The target is a CpcD-like domain-containing protein from Nostocales: MTYLQALAEFFAWTFPWWGVCHLSFEPSSRTIYIHCQTPGRREAILKNATAIANLDIGVDRFIIIQPGYSDITIPHISRNTSF

The starting binder is an antibody Fv: VH: QVQLQQSGPGLVKPSGTLSLTCAVSGASIGSIGNWSWVRQSPGRGLEWIGGISSNGNTLYSPSLKSRVTMSVDQPKNQFSLHLTSVTAADTAVYYCARREYPSEYWGQGTLVTVSS VL: DIQLTQSPSSLSVSVGDRVTITCRASQAIDKYLAWYQQKPGKAPKLLLYAASRLGSGVPSRFSGSGSGTDFTLTISSLQPEDFATYYCQHYSSGFFFGGGTKVEIK

Predicted complex (target, then binder):
């Protein structure tokens, strides 16, 4: 099981409102992209932005991508321990 | 070990408010994960009532949304369920549960009877 | 909402039998399906998550398969302690349970 597969399973288990999400990682910007597969989940993800920002998993930001909507950038806040 | 201990009255009058508390030991209620209430009755089986995230955001089942609230008391390491305007249809065993990937922990269950 | 339909609703079986229980989702849920065992008077116990991953302390005679909409729980050789009710549960959009399958002694 890859790191991104494990992270995707963690997100699905932890945030049941998000629907199906696909994750990708861009090393040069240290960014994880969360690709929303289920329409209309953007608001549910936004409600959890603080929890996402506090994930201490070695990235600088998360970017939420949903077709038909502008991207959401959630910068990392290094105040919490890793999960 | 994470342990969930439930408390609250087992008898509630119709039109009253059902109130239950789940006390957590072995984990901080502020750690990442979610906390849920689930109920079970002979006629409806297992029914998710709603959940609360570590930062206090709530998500409720659409069928119960108008009557349910949940809250977190971080100093006491507890989370609570309130269900208003109860009827006999709300008679069930109520469970609290905690998801912390990849694990899940359940309270012992509380039978709540709605009766005059 | 995504509906889960379990079948069968009950089974009469003997110790040693291979047991298969199915769960169908009304919409695709990827692998985000869990299976639970429940005995009378007890809280549900997590058996499987992510369709096929064993929960902690769960015997290897329990297995799961499926992705998308069709999921299966299998008990390879039923033991006396496995007489219980089994529930599927998706966590793709909230936490919703199937109707249950009661596995009882023949």

The site takes in a helical stretch bearing Glu9, Phe10, Ala12, Trp13 and Thr14, the following loop from Phe15 to Gly19, Val20 on a strand, and helical residues including Lys47, Asn48 and Ala51. Target residues carry no prefix, while H: and L: mark the antibody's heavy and light chains, each numbered sequentially. Every structure and binding change here is a computed prediction, not an experimental observation. Each mutant is built from and compared with the current lead, initially the starting Fv.

What happens when CDR-H3 takes H:Arg99 to Val and H:Tyr101 to His? Predicted binding is greatly reduced. In the lead, both residues lie against Trp13, and the tyrosine also contacts Phe10 and hydrogen-bonds to Glu9. Shorter side chains may not span this patch, but the mutant cannot be placed reliably, and the two effects cannot be separated.

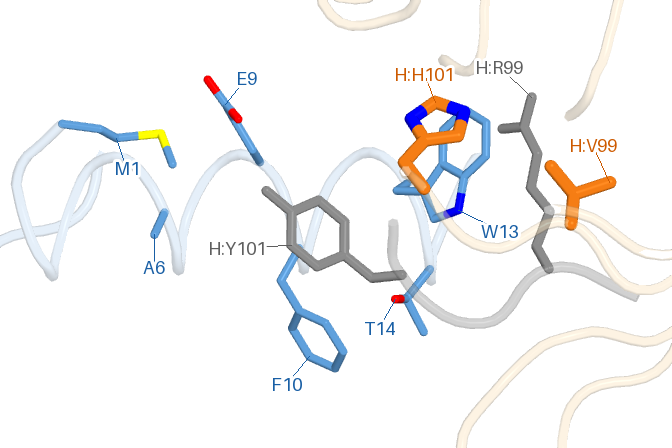
H:Arg99 to Val and H:Tyr101 to His, overlaid on the earlier pose near Glu9, Phe10 and Trp13, with old side chains gray, new ones orange and target residues blue. Throughout, dashed lines are the polar contacts of just the one model drawn; the description keeps to bonds found in a majority of the models.

How about L:Asp30 to Tyr with L:Tyr32 to Trp, in CDR-L1? This mutant is predicted to bind more tightly and becomes the current lead. Both old residues touched Val20, which the new tyrosine only grazes. The tryptophan keeps position 32's contact with Ala12 and trades Val20 for Ala8 and Glu9. Its broader ring plausibly covers the helix better, though either replacement could contribute.

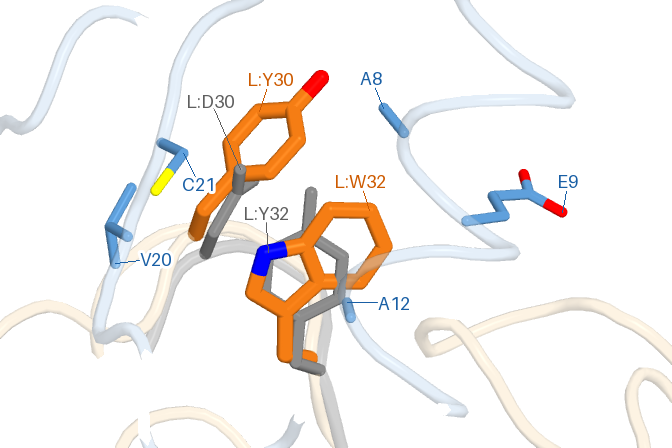
L:Asp30 to Tyr and L:Tyr32 to Trp beside Ala8, Glu9, Ala12 and Val20.

What follows from H:Leu59 to Val in CDR-H2 and H:Arg99 to Tyr in CDR-H3? The result is a much poorer predicted binder. The leucine rested against Trp17 and the arginine against Trp13, and no dependable model shows what their successors do. Both mutants lacking this arginine fare badly, suggesting that its long, cationic side chain suits the indole ring, although each carries another change.

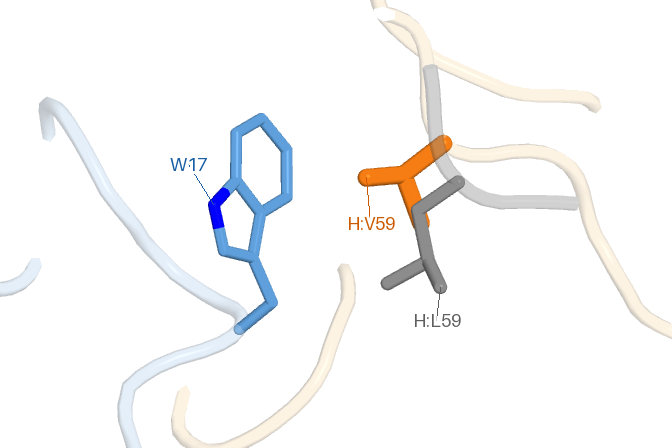
H:Leu59 to Val beside Trp17.

What does H:Asn55 to Asp do on its own in CDR-H2? Predicted binding is improved, and the replacement is carried forward. Either side chain only brushes Lys47, Asn48 and Ala51, while H:Ile32 loses contact with Phe15, so the contacts do not explain the gain. A negative charge near Lys47 may help, though no salt bridge appears.

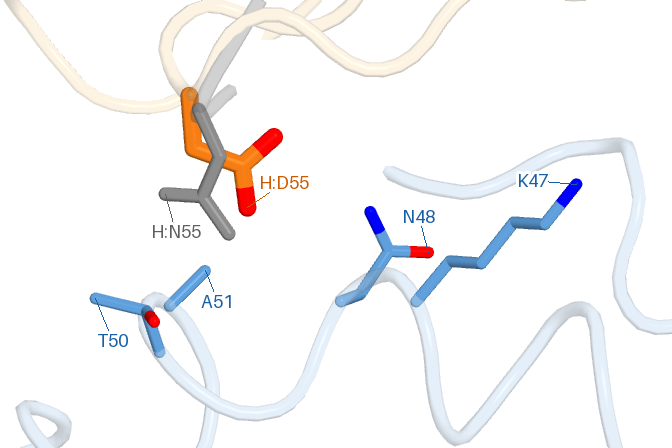
H:Asn55 to Asp near Lys47, Asn48 and Ala51.

Where do H:Gly33 to Asn in CDR-H1 and L:Ser92 to Val in CDR-L3 take us? They are expected to reduce affinity sharply. The valine keeps the backbone hydrogen bond to Gly19 and adds packing against Gly19 and Val20. The asparagine, like the glycine, scarcely meets Thr14, but H:Ile32 loses its contact with that residue and H:Asn34 its hydrogen bond to it. Replacing a flexible glycine may disturb its neighbors.

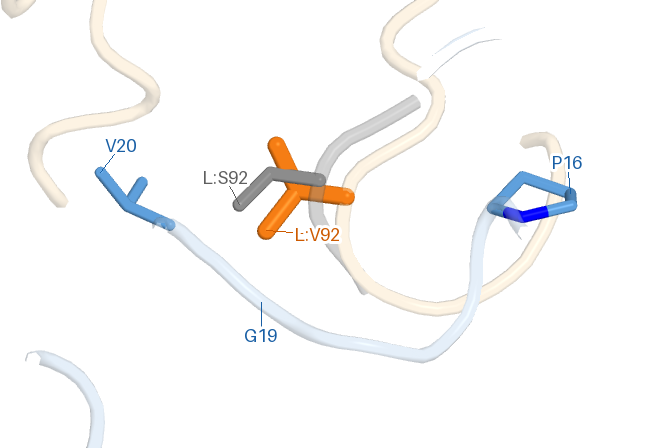
L:Ser92 to Val beside Pro16, Gly19 and Val20.

And if we combine L:Tyr49 to Arg in the framework with L:Gly94 to Thr in CDR-L3? The mutant is predicted to bind more weakly. Arginine preserves the contact with Trp13, but threonine gives up the glycine's backbone hydrogen bond to Pro16. The bonds from L:Ser92 to Gly19 and H:Asn57 to Lys47 also go, despite new heavy-chain packing against Phe15 and Trp17. A branched residue may distort the close pairing of backbones.

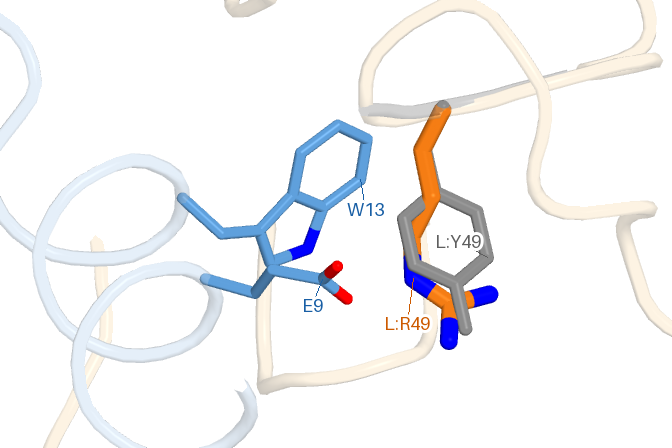
L:Tyr49 to Arg near Glu9 and Trp13.

What comes of H:Leu59 to Glu in CDR-H2 with L:Phe95 to Trp in CDR-L3? The pair is expected to enhance affinity, and both join the current lead. Position 59 still lies against Trp17 and position 95 against Pro16. H:Ser53 gains contact with Phe15 and a hydrogen bond to Asn48, and L:Ser92 settles against Gly19, while H:Ile32 leaves Thr14. Glutamate may suit the nearby Arg41 and Lys47, and a larger ring may cradle proline better, but neither is tested alone.

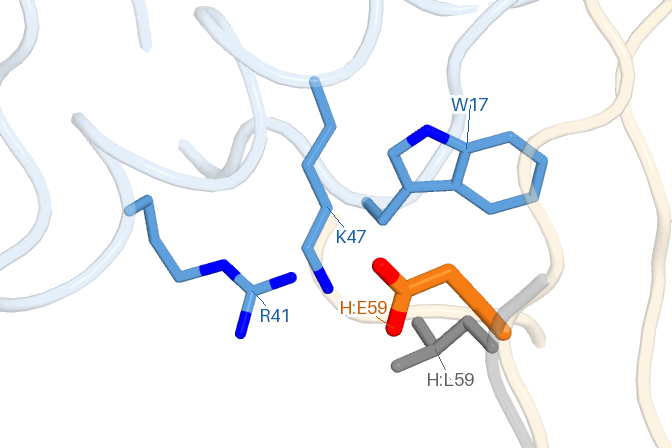
H:Leu59 to Glu among Trp17, Arg41 and Lys47.

How does the Fv respond to L:Ala50 to His in CDR-L2 and L:Tyr91 to Asn in CDR-L3? Predicted binding drops steeply. Histidine keeps alanine's contact with Glu9 and adds a hydrogen bond to its backbone. Asparagine bonds to the backbones of Ala12 and Gly19 and touches Pro16, but the tyrosine's packing against Ala12 and Trp13 is gone. H:Asn34 also loses a bond to Trp13, and H:Ser53 leaves Phe15 and Trp17. The new polar contacts apparently cannot make up for these losses.

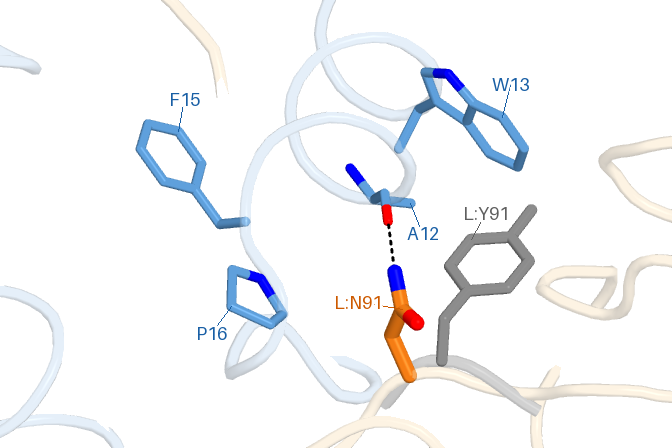
L:Tyr91 to Asn with Ala12, Trp13, Phe15 and Pro16.

What about framework L:Tyr49 to Gly together with L:Tyr91 to Val? This is a far poorer predicted binder. Both tyrosines lay against Trp13, and L:Tyr91 also covered Ala12. Removing both rings probably strips away much of the tryptophan's enclosure, although the modelled complex is too uncertain to show new contacts.

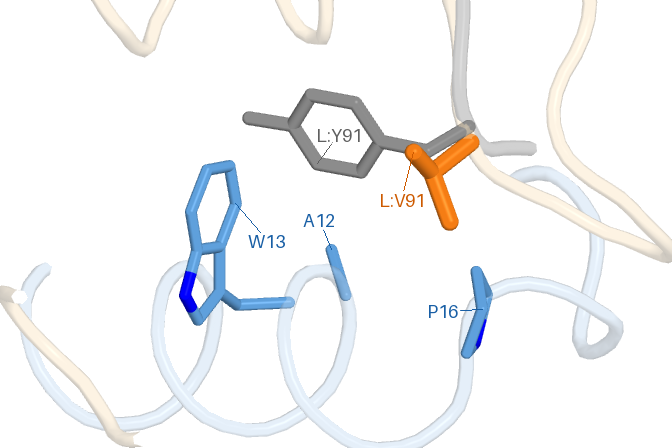
L:Tyr91 to Val, overlaid on the earlier pose near Ala12, Trp13 and Pro16.

What is the effect of L:Tyr30 to Phe in CDR-L1? Predicted binding is essentially unchanged, and the lead keeps its tyrosine. In this setting either ring rests against Val20, and the mutant restores contact between H:Ile32 and Thr14. The hydroxyl seems dispensable, as one would expect beside a nonpolar partner.

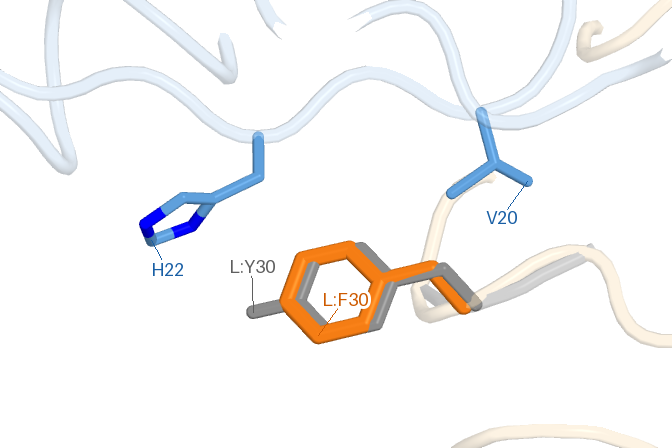
L:Tyr30 to Phe beside Val20 and His22.

How do H:Glu100 to Asp in CDR-H3 and L:Gly94 to Lys fare? The mutant is predicted to bind far more weakly. Either acid only skims Trp13, whereas lysine forfeits the backbone bond to Pro16. L:Lys31 gains a salt bridge to Glu9, but H:Ser53 leaves Phe15 and Trp17, and H:Asp55 loses a hydrogen bond it makes to Asn48 in the current lead. Position 94 is the likelier cause, perhaps because it has little room for a side chain.

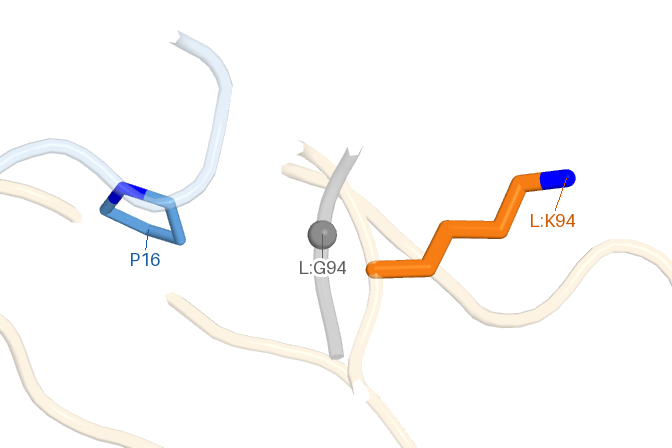
L:Gly94 to Lys beside Pro16.

What if H:Ser53 to Gly in CDR-H2 accompanies L:Trp32 to Tyr? Predicted binding is reduced. Glycine gives up the serine's hydrogen bond to Asn48 and its contact with Phe15, and hardly reaches Trp17. Tyrosine holds Ala12 but lets go of Ala8 and Glu9. Both replacements shrink the interface, so either could be responsible.

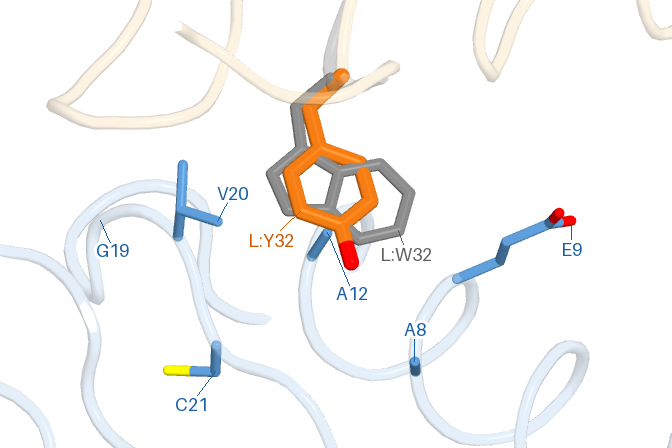
L:Trp32 to Tyr near Ala8, Glu9, Ala12 and Val20.

What do H:Asp55 to Trp and H:Glu59 to Asp bring to CDR-H2? They are expected to reduce affinity greatly. Tryptophan keeps the contact with Ala51 but loses the bond to Asn48, and the shorter acid only grazes Pro16 and Trp17. The binder shifts on the target, losing H:Asn34's bonds to the backbones of Trp13 and Thr14 and H:Ser53's contact with Phe15. Extra bulk at 55, shorter reach at 59, or both may unseat it.

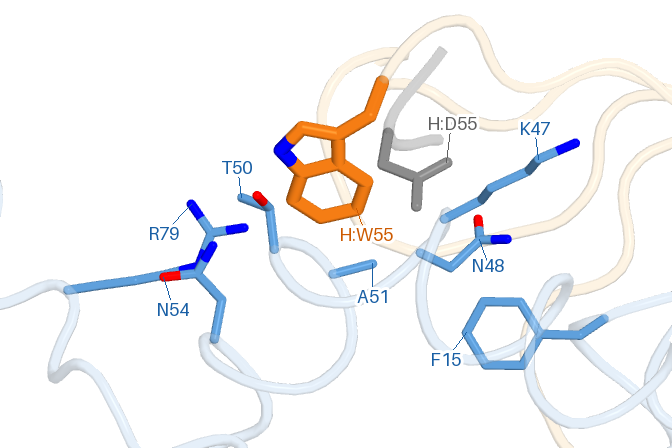
H:Asp55 to Trp near Phe15, Lys47, Asn48 and Ala51.

What happens with L:Tyr91 to Val alone? Predicted binding is severely reduced, and no trustworthy placement emerges. Valine probably cannot fill the space the ring occupied against Ala12 and Trp13. This replacement is enough to account for the earlier double mutant's result, which therefore says little about L:Tyr49.

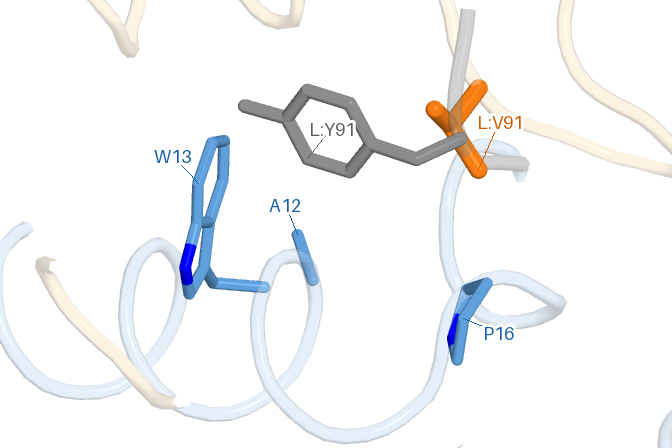
L:Tyr91 to Val beside Ala12, Trp13 and Pro16.

How do H:Asn57 to Phe in CDR-H2 and L:Gly94 to Tyr compare with the lead? They make a poorer predicted binder. Phenylalanine keeps the contact with Lys47 and adds Trp17, but tyrosine loses the backbone bond to Pro16, merely brushing it and Arg41. H:Ser53 parts from Phe15 and Asn48, and L:Ser92 packs less against Gly19. Threonine, lysine and tyrosine at 94 all lose the same bond, which argues for glycine, though none is tested alone.

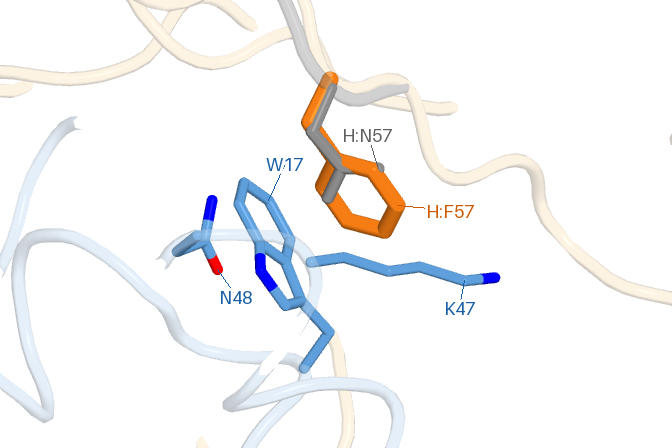
H:Asn57 to Phe beside Trp17, Lys47 and Asn48.

The best design overall carries H:Asn55 to Asp, H:Leu59 to Glu, L:Asp30 to Tyr, L:Tyr32 to Trp and L:Phe95 to Trp. It is predicted to bind far more tightly than the starting Fv, with a confidently modelled interface.

Its sequence is: VH: QVQLQQSGPGLVKPSGTLSLTCAVSGASIGSIGNWSWVRQSPGRGLEWIGGISSDGNTEYSPSLKSRVTMSVDQPKNQFSLHLTSVTAADTAVYYCARREYPSEYWGQGTLVTVSS VL: DIQLTQSPSSLSVSVGDRVTITCRASQAIYKWLAWYQQKPGKAPKLLLYAASRLGSGVPSRFSGSGSGTDFTLTISSLQPEDFATYYCQHYSSGWFFGGGTKVEIK

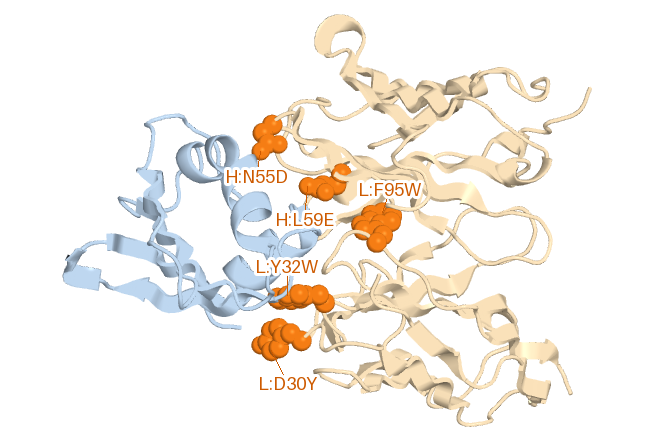
The final complex, with the target pale blue, the binder pale orange and side chains that differ from the start as orange spheres.

So what does this target want from a binder? The predictions favor enclosing Trp13 with large side chains: most clearly L:Tyr91, alongside H:Arg99, H:Tyr101, L:Tyr49 and L:Leu46. Glu9 takes a hydrogen bond from H:Tyr101 and a salt bridge from L:Arg53, while the broad ring of L:Trp32 covers Ala8, Glu9 and Ala12. Against Val20, tyrosine and phenylalanine serve about equally at L:30.

Along the target's loop, the predictions favor backbone pairing by L:Ser92, L:Ser93 and L:Gly94, with L:Trp95 against Pro16. On the heavy side, they favor H:Asn34 bonding to the backbones of Trp13 and Thr14, small polar H:Ser53 and acidic H:Asp55 beside Asn48, and the reach of H:Glu59 to Trp17. They argue against shrinking L:Tyr91 and, more tentatively because the evidence comes from paired replacements, against replacing H:Arg99, adding side chains at L:Gly94 or H:Gly33, or placing bulk at H:55.